Mutating a nanobody against an archaeal UPF0033 domain protein

Our target was a UPF0033 domain-containing protein from Archaea, or possibly one domain of it: MRADIVVDARYKSCPGPLIMLFETVKGATSRAFIELLATDPDAVSDVKEWVEAVGHEFLRVDVESDVYAIYVKIR

The starting binder was this nanobody: QLQLVESGGGLVQAGGSLRLSCTASGSSRQMGWFRQGPGKEREFVAVIFIKDGYTYYVDSVKGRFTISRDNAKNTLYLQMNSLKSEDTAVYYCAAGVSVNGEPAVYWGKGTRVTVSS

Folding the sequences together gives this model.
């Protein structure tokens, strides 16, 4: 899956990955497609809960070699 | 389970101010405010990340609302200034926690804010 923006939050503990995503969202254009890379499994649930709560779209998560690729679309 | 008790809602004229409070019974990773206006879905207002102090706001309240937390009192605040009629809503406190290794969000019962013109 190809993203407009890739955010590399691997090896960061929560809440680091979610904060990095929010900083990216501040600068992103409407409908931007973001891939967030994380190794902390708590980041998946944090992102799903708070991204949807903020009003953006959680698309899915893929797991490869203990890396979570989390996909979000900006509204 | 985490308990959240909101207070501070009420009736205020447009241009006025209110401060909402939310006392939590335990620790959390992030806390936030959401609101549900008449005939609308619940929408995000603001969040604060406890560890880093990072704050994030929906665009419609930037510059008017300030989220903050008193760590000693385990209390979340929302200072609402320059209130507009469109800010009329039930405001909910929310907190993100980990329960048995699984993330969870707990919600308060809400406090009503009415902004009259």
């Amino acid at each position: 899956m190809r993203a407009d923006i890739v955010v590399d939050a691997r090896y960061k503990s929560c809440p680091g990955p979610l904060i990095m995503l929010f900083e990216t969202v501040k600068g992103a254009t409407s409908r931007a497609f973001i891939e967030l890379l994380a190794t902390d499994p708590d980041a998946v649930s944090d992102v799903k809960e708070w991204v949807e709560a903020v009003g953006h779209e959680f698309l899915r998560v893929d797991v490869e070699s203990d890396v979570y690729a989390i996909y979000v679309k900006i509204r | 389970q985490l308990q959240l008790v909101e207070s501070g809602g009420g009736l205020v004229q447009a241009g006025g101010s209110l401060r909402l409070s939310c006392t939590a019974s335990g620790s959390s990773r992030q806390m936030g405010w959401f609101r549900q206006g008449p005939g609308k879905e619940r929408e995000f207002v603001a969040v604060i990340f406890i560890k880093d102090g990072y704050t994030y706001y929906v665009d419609s309240v930037k510059g008017r609302f300030t989220i903050s937390r008193d760590n000693a009192k385990n209390t979340l605040y929302l200072q609402m200034n320059s209130l507009k009629s469109e800010d009329t809503a039930v405001y909910y406190c929310a907190a993100g926690v980990s329960v048995n290794g699984e993330p969870a969000v707990y919600w308060g019962k809400g406090t009503r804010v009415t902004v009259s013109s």

Residues are numbered sequentially along each chain, without an antibody numbering scheme. Every structure here was computed, and every binding outcome was inferred from those structures, with nothing measured.

The site was mostly helical. On one side, the target offered a hydrophobic patch made of Pro15, in a loop, and Leu18, Ile19 and Phe22, bordered by Glu23 and Lys26. On the other lay its Trp50, Ala53 and Val54, beside a polar, largely acidic stretch of Asp42, Ser45, Asp46, Lys48 and Glu49.

The starting binder covered the first patch with Phe49, Tyr54 and Tyr56. Its Gln30, Phe34 and Val47 gathered around target Trp50, while its Arg29 formed salt bridges with target Asp42 and Asp46.

Round 1. The prediction for binder mutation Asp52→Ala put its effect on binding at about nil. The aspartate had rested against target Pro15 and Ile19, whereas alanine reached only Pro15, and a few contacts were traded elsewhere. The carboxylate apparently contributed little beside this nonpolar patch. The starting design stayed in place.

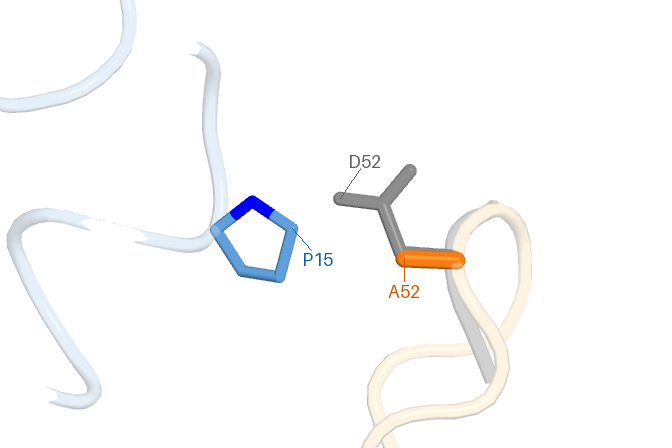
Binder Asp52→Ala near target Pro15, with the old binder laid onto the new pose, the old side chain gray, the new one orange and the target's residues blue. Here and below, any dashes link polar atoms that lie close in one sampled model; the text follows the consensus of the predictions, so the two can differ.

Round 2. The variant with Phe49→Tyr, Tyr56→Phe and Pro103→Leu was predicted to be a worse binder than the best design so far. Binder Phe49 had covered target Pro15, Leu18, Ile19 and Phe22, binder Tyr56 had met target Phe22, Lys26 and Val54, and binder Pro103 had touched target Ser45. The variant could not be placed reliably, so there were no new contacts to interpret and no single mutation to blame.

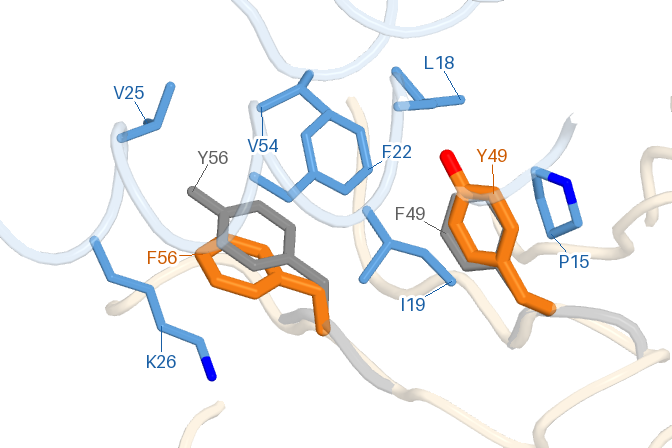
Phe49→Tyr and Tyr56→Phe, laid onto the earlier pose, with target Pro15, Leu18, Ile19, Phe22, Lys26 and Val54.

Round 3. For Gln30→Met, Phe49→Met and Val105→Asn, the computed call was that binding went down. Binder Gln30 had hydrogen-bonded to target Asp46 and leaned on target Trp50, and binder Val105 had lain against target Glu49. No trustworthy pose emerged. Losing that hydrogen bond, or the aromatic ring over the hydrophobic patch, may have mattered, but the effects could not be separated.

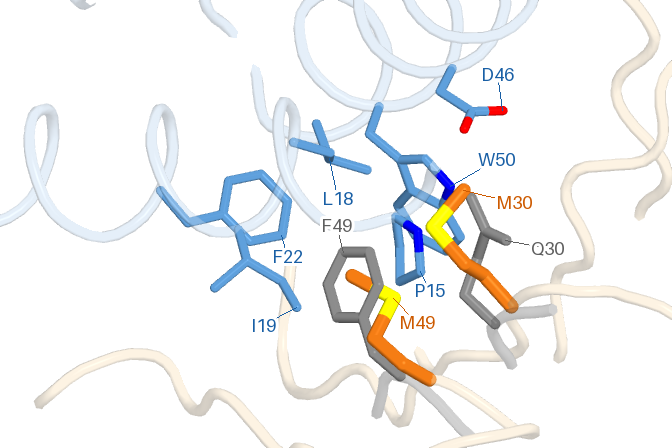
Phe49→Met and Gln30→Met with target Pro15, Leu18, Ile19, Phe22, Asp46 and Trp50.

Round 4. In mutant Tyr54→Asp, predicted binding was diminished. The tyrosine had lain across target Ile19, Phe22 and Glu23 and hydrogen-bonded to that glutamate. With aspartate, the binder's placement became uncertain. A likely reason was that the mutation removed a broad packing surface while bringing a negative charge toward an acidic neighbor.

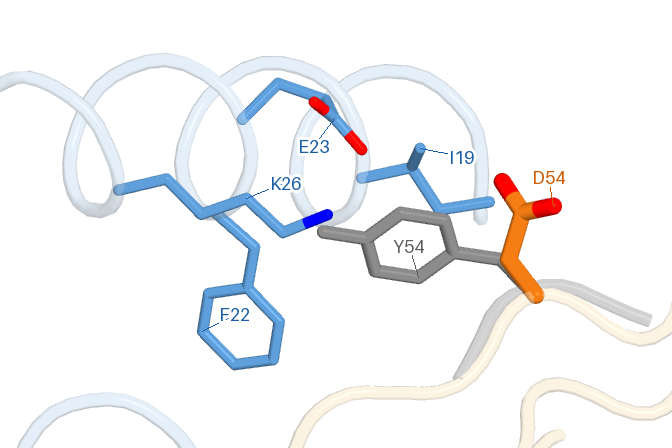
Tyr54→Asp, laid onto the earlier pose, with target Ile19, Phe22, Glu23 and Lys26.

Round 5. The predicted effect of Gln30→Ser on binding was favorable. Glutamine had hydrogen-bonded to target Asp46; serine bonded to target Trp50 instead and kept the packing against that ring. A small hydroxyl side chain seemed to suit the space beside the indole. Elsewhere, binder Phe34 gained target Val54, and contacts were redistributed over the hydrophobic patch. This became the best design so far, and Ser30 was carried forward.

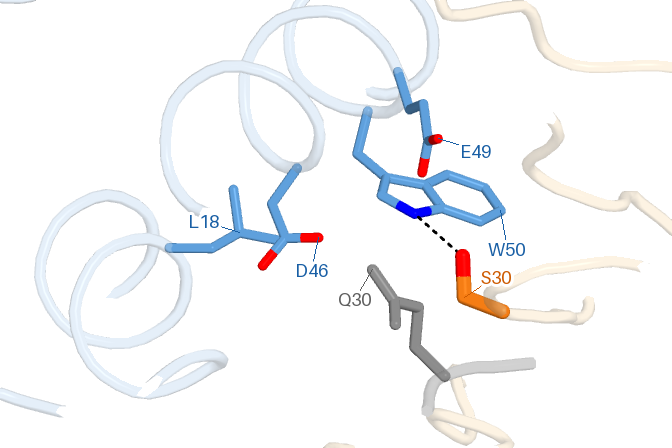
Gln30→Ser with target Leu18, Asp46, Glu49 and Trp50.

Round 6. The variant combining Met31→Ala, Phe49→Ile and Val97→Asn was modelled as a far worse binder than the best design so far. Binder Met31 and Val97 had only grazed target Trp50 and Glu49, respectively, while binder Phe49 had sat on target Pro15 and Leu18. The variant found no dependable pose. Trading the flat ring for a branched chain was a plausible cause, though the methionine might also have supported the binder's own structure.

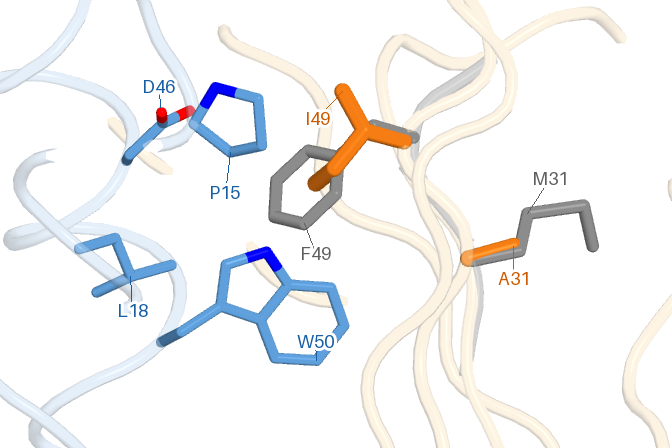
Phe49→Ile and Met31→Ala, laid onto the earlier pose, with target Pro15, Leu18, Asp46 and Trp50.

Round 7. The call for Pro103→Tyr was that predicted binding fell sharply. In the best design so far, this proline nestled against target Ser45, Lys48 and Glu49. With tyrosine, the complex could not be modelled with confidence. The large ring may not have fitted so close to the helix.

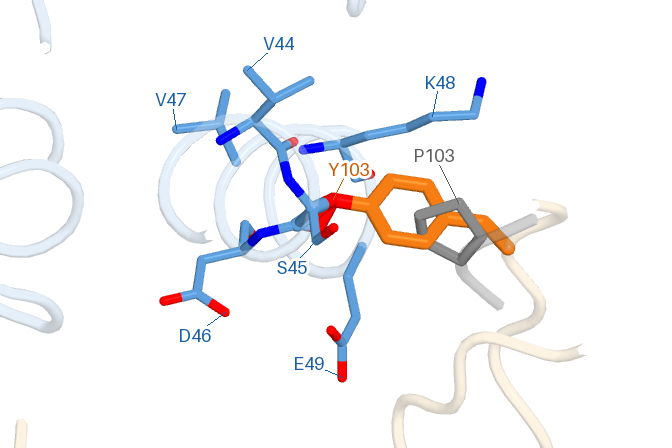
Pro103→Tyr with the target stretch from Val44 to Glu49.

Round 8. In mutant Pro103→His, expected binding was greatly diminished. The proline's packing against target Ser45, Lys48 and Glu49 again gave way to an uncertain pose. Histidine is smaller and more polar than tyrosine, yet it too failed, suggesting that this spot had little room for an aromatic ring.

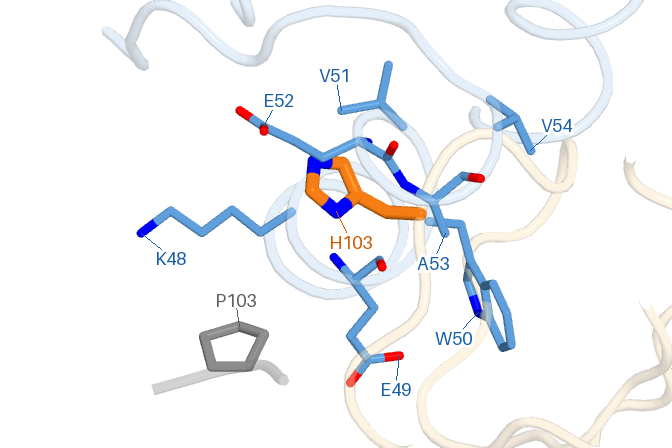
Pro103→His, laid onto the earlier pose, with the target stretch from Lys48 to Val54.

Round 9. The computed effect of Val47→Leu on binding was strongly favorable. Both side chains packed against target Trp50, so the contacts alone did not explain the size of the gain. Leucine reaches one carbon farther and probably filled the space beside the indole more snugly. Leu47 joined Ser30 in the best design so far.

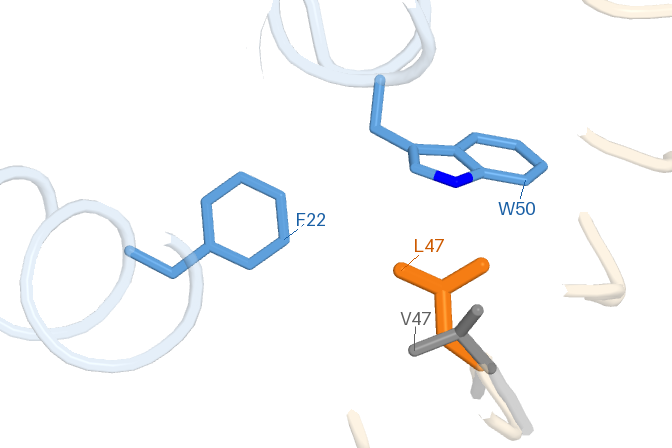
Val47→Leu with target Phe22 and Trp50.

Round 10. The variant with Ser30→Tyr, Leu47→Val and Pro103→Ala was predicted to bind far worse than the best design so far. Binder positions 30 and 47 had held target Trp50, and position 103 had met the same helix. Now the nanobody sat elsewhere, with its Tyr30 on target Phe33 and Tyr71, its Val47 on target Phe33, and its Ala103 on target Asp8. Crowding position 30 while undoing the leucine gain may have spoiled the original fit; the alanine could not be judged separately.

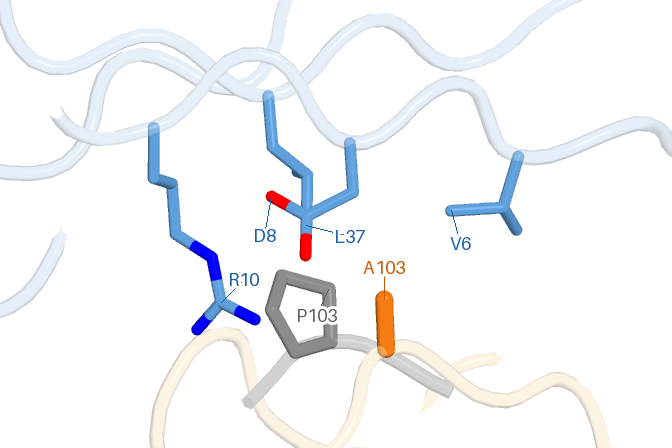
Pro103→Ala with target Val6, Asp8, Arg10 and Leu37, the old binder laid onto the new pose.

Round 11. For Asp52→Ile, Val97→Arg and Pro103→Lys, the call was a steep drop in predicted binding. Binder Ile52 settled against target Pro15, which the aspartate had merely brushed, and binder Arg97, like the valine, hardly reached target Glu49. Binder Lys103 kept the proline's three partners, while binder Tyr56 exchanged target Ile19 and Glu23 for Lys26. These modest changes did not readily explain the loss, although a positive charge beside target Lys48 may have contributed.

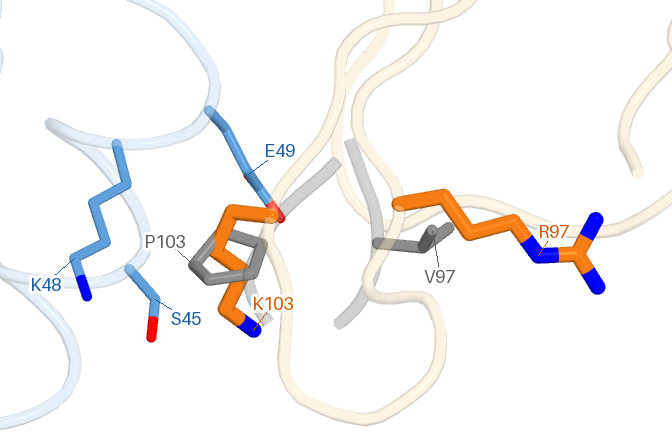
Pro103→Lys and Val97→Arg with target Ser45, Lys48 and Glu49.

Round 12. The modelled effect of Gly96→Lys on binding was strongly unfavorable. Glycine had scarcely met target Glu49 and Trp50; lysine pressed on both and formed a salt bridge with target Asp46. But the pose shifted, and among other rearrangements binder Arg29 lost its salt bridge to target Glu49. Making room for the side chain apparently cost more than its new contacts returned.

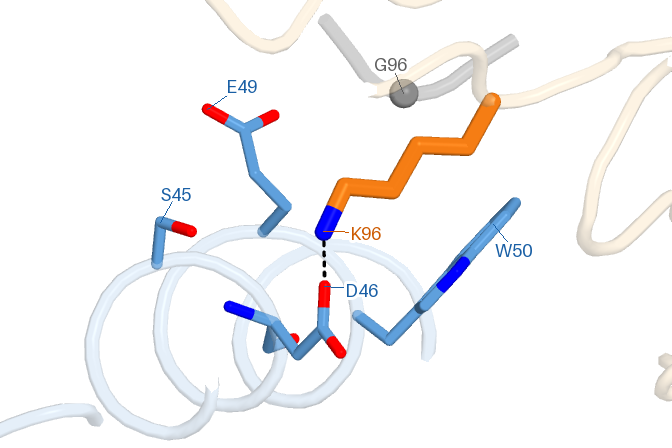
Gly96→Lys with target Ser45, Asp46, Glu49 and Trp50.

Round 13. The variant carrying Phe49→Tyr alone was computed to be a far worse binder than the best design so far. Phenylalanine had contacted target Pro15 and Leu18. Tyrosine kept the former, lost the latter and hydrogen-bonded to target Asp46. The new bond seemed a poor exchange for nonpolar packing, perhaps because both polar groups had to shed water to form it.

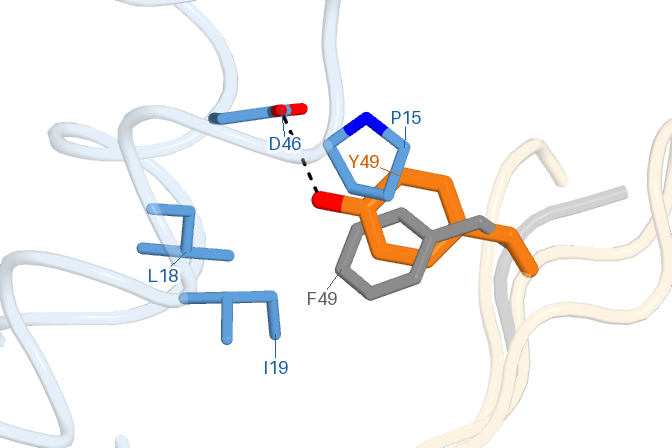
Phe49→Tyr with target Pro15, Leu18, Ile19 and Asp46.

Round 14. In the mutant with Val97→Asn, Ser98→Thr and Pro103→Ala, predicted binding was enhanced. Binder Ser98 had only skimmed target Glu49, but threonine hydrogen-bonded to it, including through the backbone, and packed against target Ser45. Binder Ala103 gave up target Ser45 while keeping target Lys48 and Glu49, and binder position 97 stayed marginal. Threonine made the most visible difference, but no variant isolated it. All three mutations entered the best design so far.

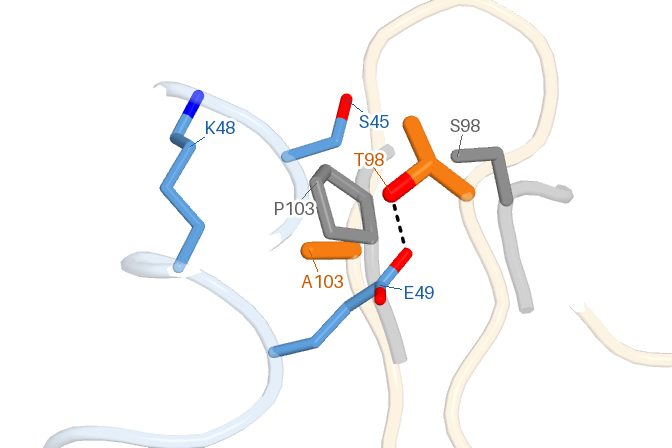
Pro103→Ala and Ser98→Thr with target Ser45, Lys48 and Glu49.

Round 15. The call for Gly96→Asn was that expected binding went far down. Where glycine had made only glancing contact, asparagine lay against target Glu49 and Trp50 and hydrogen-bonded to the glutamate. Meanwhile, binder Arg29, Tyr56 and Thr98 lost packing against target Glu49, Glu23 and Ser45, respectively. As with lysine, a side chain here seemed to disturb the surrounding fit.

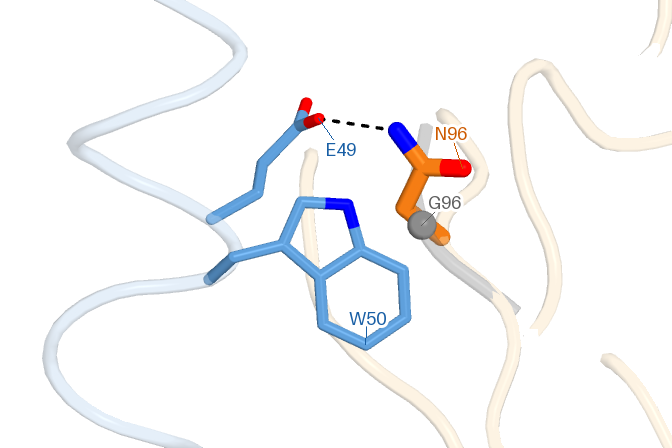
Gly96→Asn with target Glu49 and Trp50.

Round 16. In mutant Ser30→Phe, modelled binding was greatly diminished. Serine's hydrogen bond and packing with target Trp50 disappeared, and the binder adopted another pose, with its Phe30 on target Ile5, Val6, Phe33 and Glu35. This echoed the tyrosine-containing variant of round 10 and suggested that an aromatic ring at position 30 was too bulky for the original site.

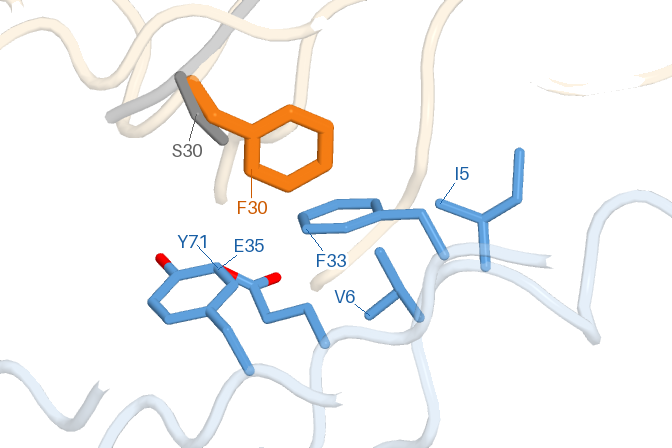
Ser30→Phe with target Ile5, Val6, Phe33, Glu35 and Tyr71, the old binder laid onto the new pose.

The best design overall came from round 14 and carried Gln30→Ser, Val47→Leu, Val97→Asn, Ser98→Thr and Pro103→Ala. It was predicted to bind far better than the start, with a confidently modelled interface.

Its sequence was: QLQLVESGGGLVQAGGSLRLSCTASGSSRSMGWFRQGPGKEREFVALIFIKDGYTYYVDSVKGRFTISRDNAKNTLYLQMNSLKSEDTAVYYCAAGNTVNGEAAVYWGKGTRVTVSS

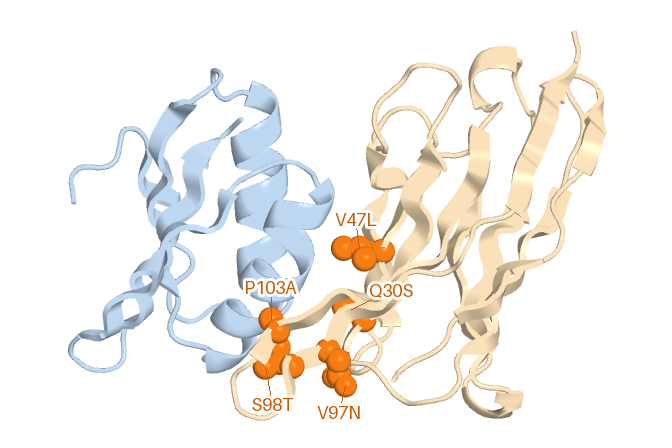
The whole final complex, with the target pale blue, the binder pale orange and the side chains that differ from the start as orange spheres.

So what did this target want? The predictions favored a close fit around target Trp50, with a small hydrogen-bonding serine at binder position 30 and leucine at 47, supported by binder Phe34, Ala94 and Val105. Over the target's hydrophobic patch they favored the binder's aromatic Phe49, Tyr54 and Tyr56; every variant that replaced Phe49 fared worse.

Along the acidic stretch, the favored design paired binder Arg29 with target Asp46 and Glu49, and placed a hydrogen-bonding threonine at binder position 98 and a compact residue at 103. On the binder, the predictions argued against aromatic rings at 30 or 103, aspartate at 54, a hydroxyl on Phe49, and lysine or asparagine in place of Gly96. A new hydrogen bond or salt bridge was not enough to improve predicted binding when the surrounding fit appeared to suffer.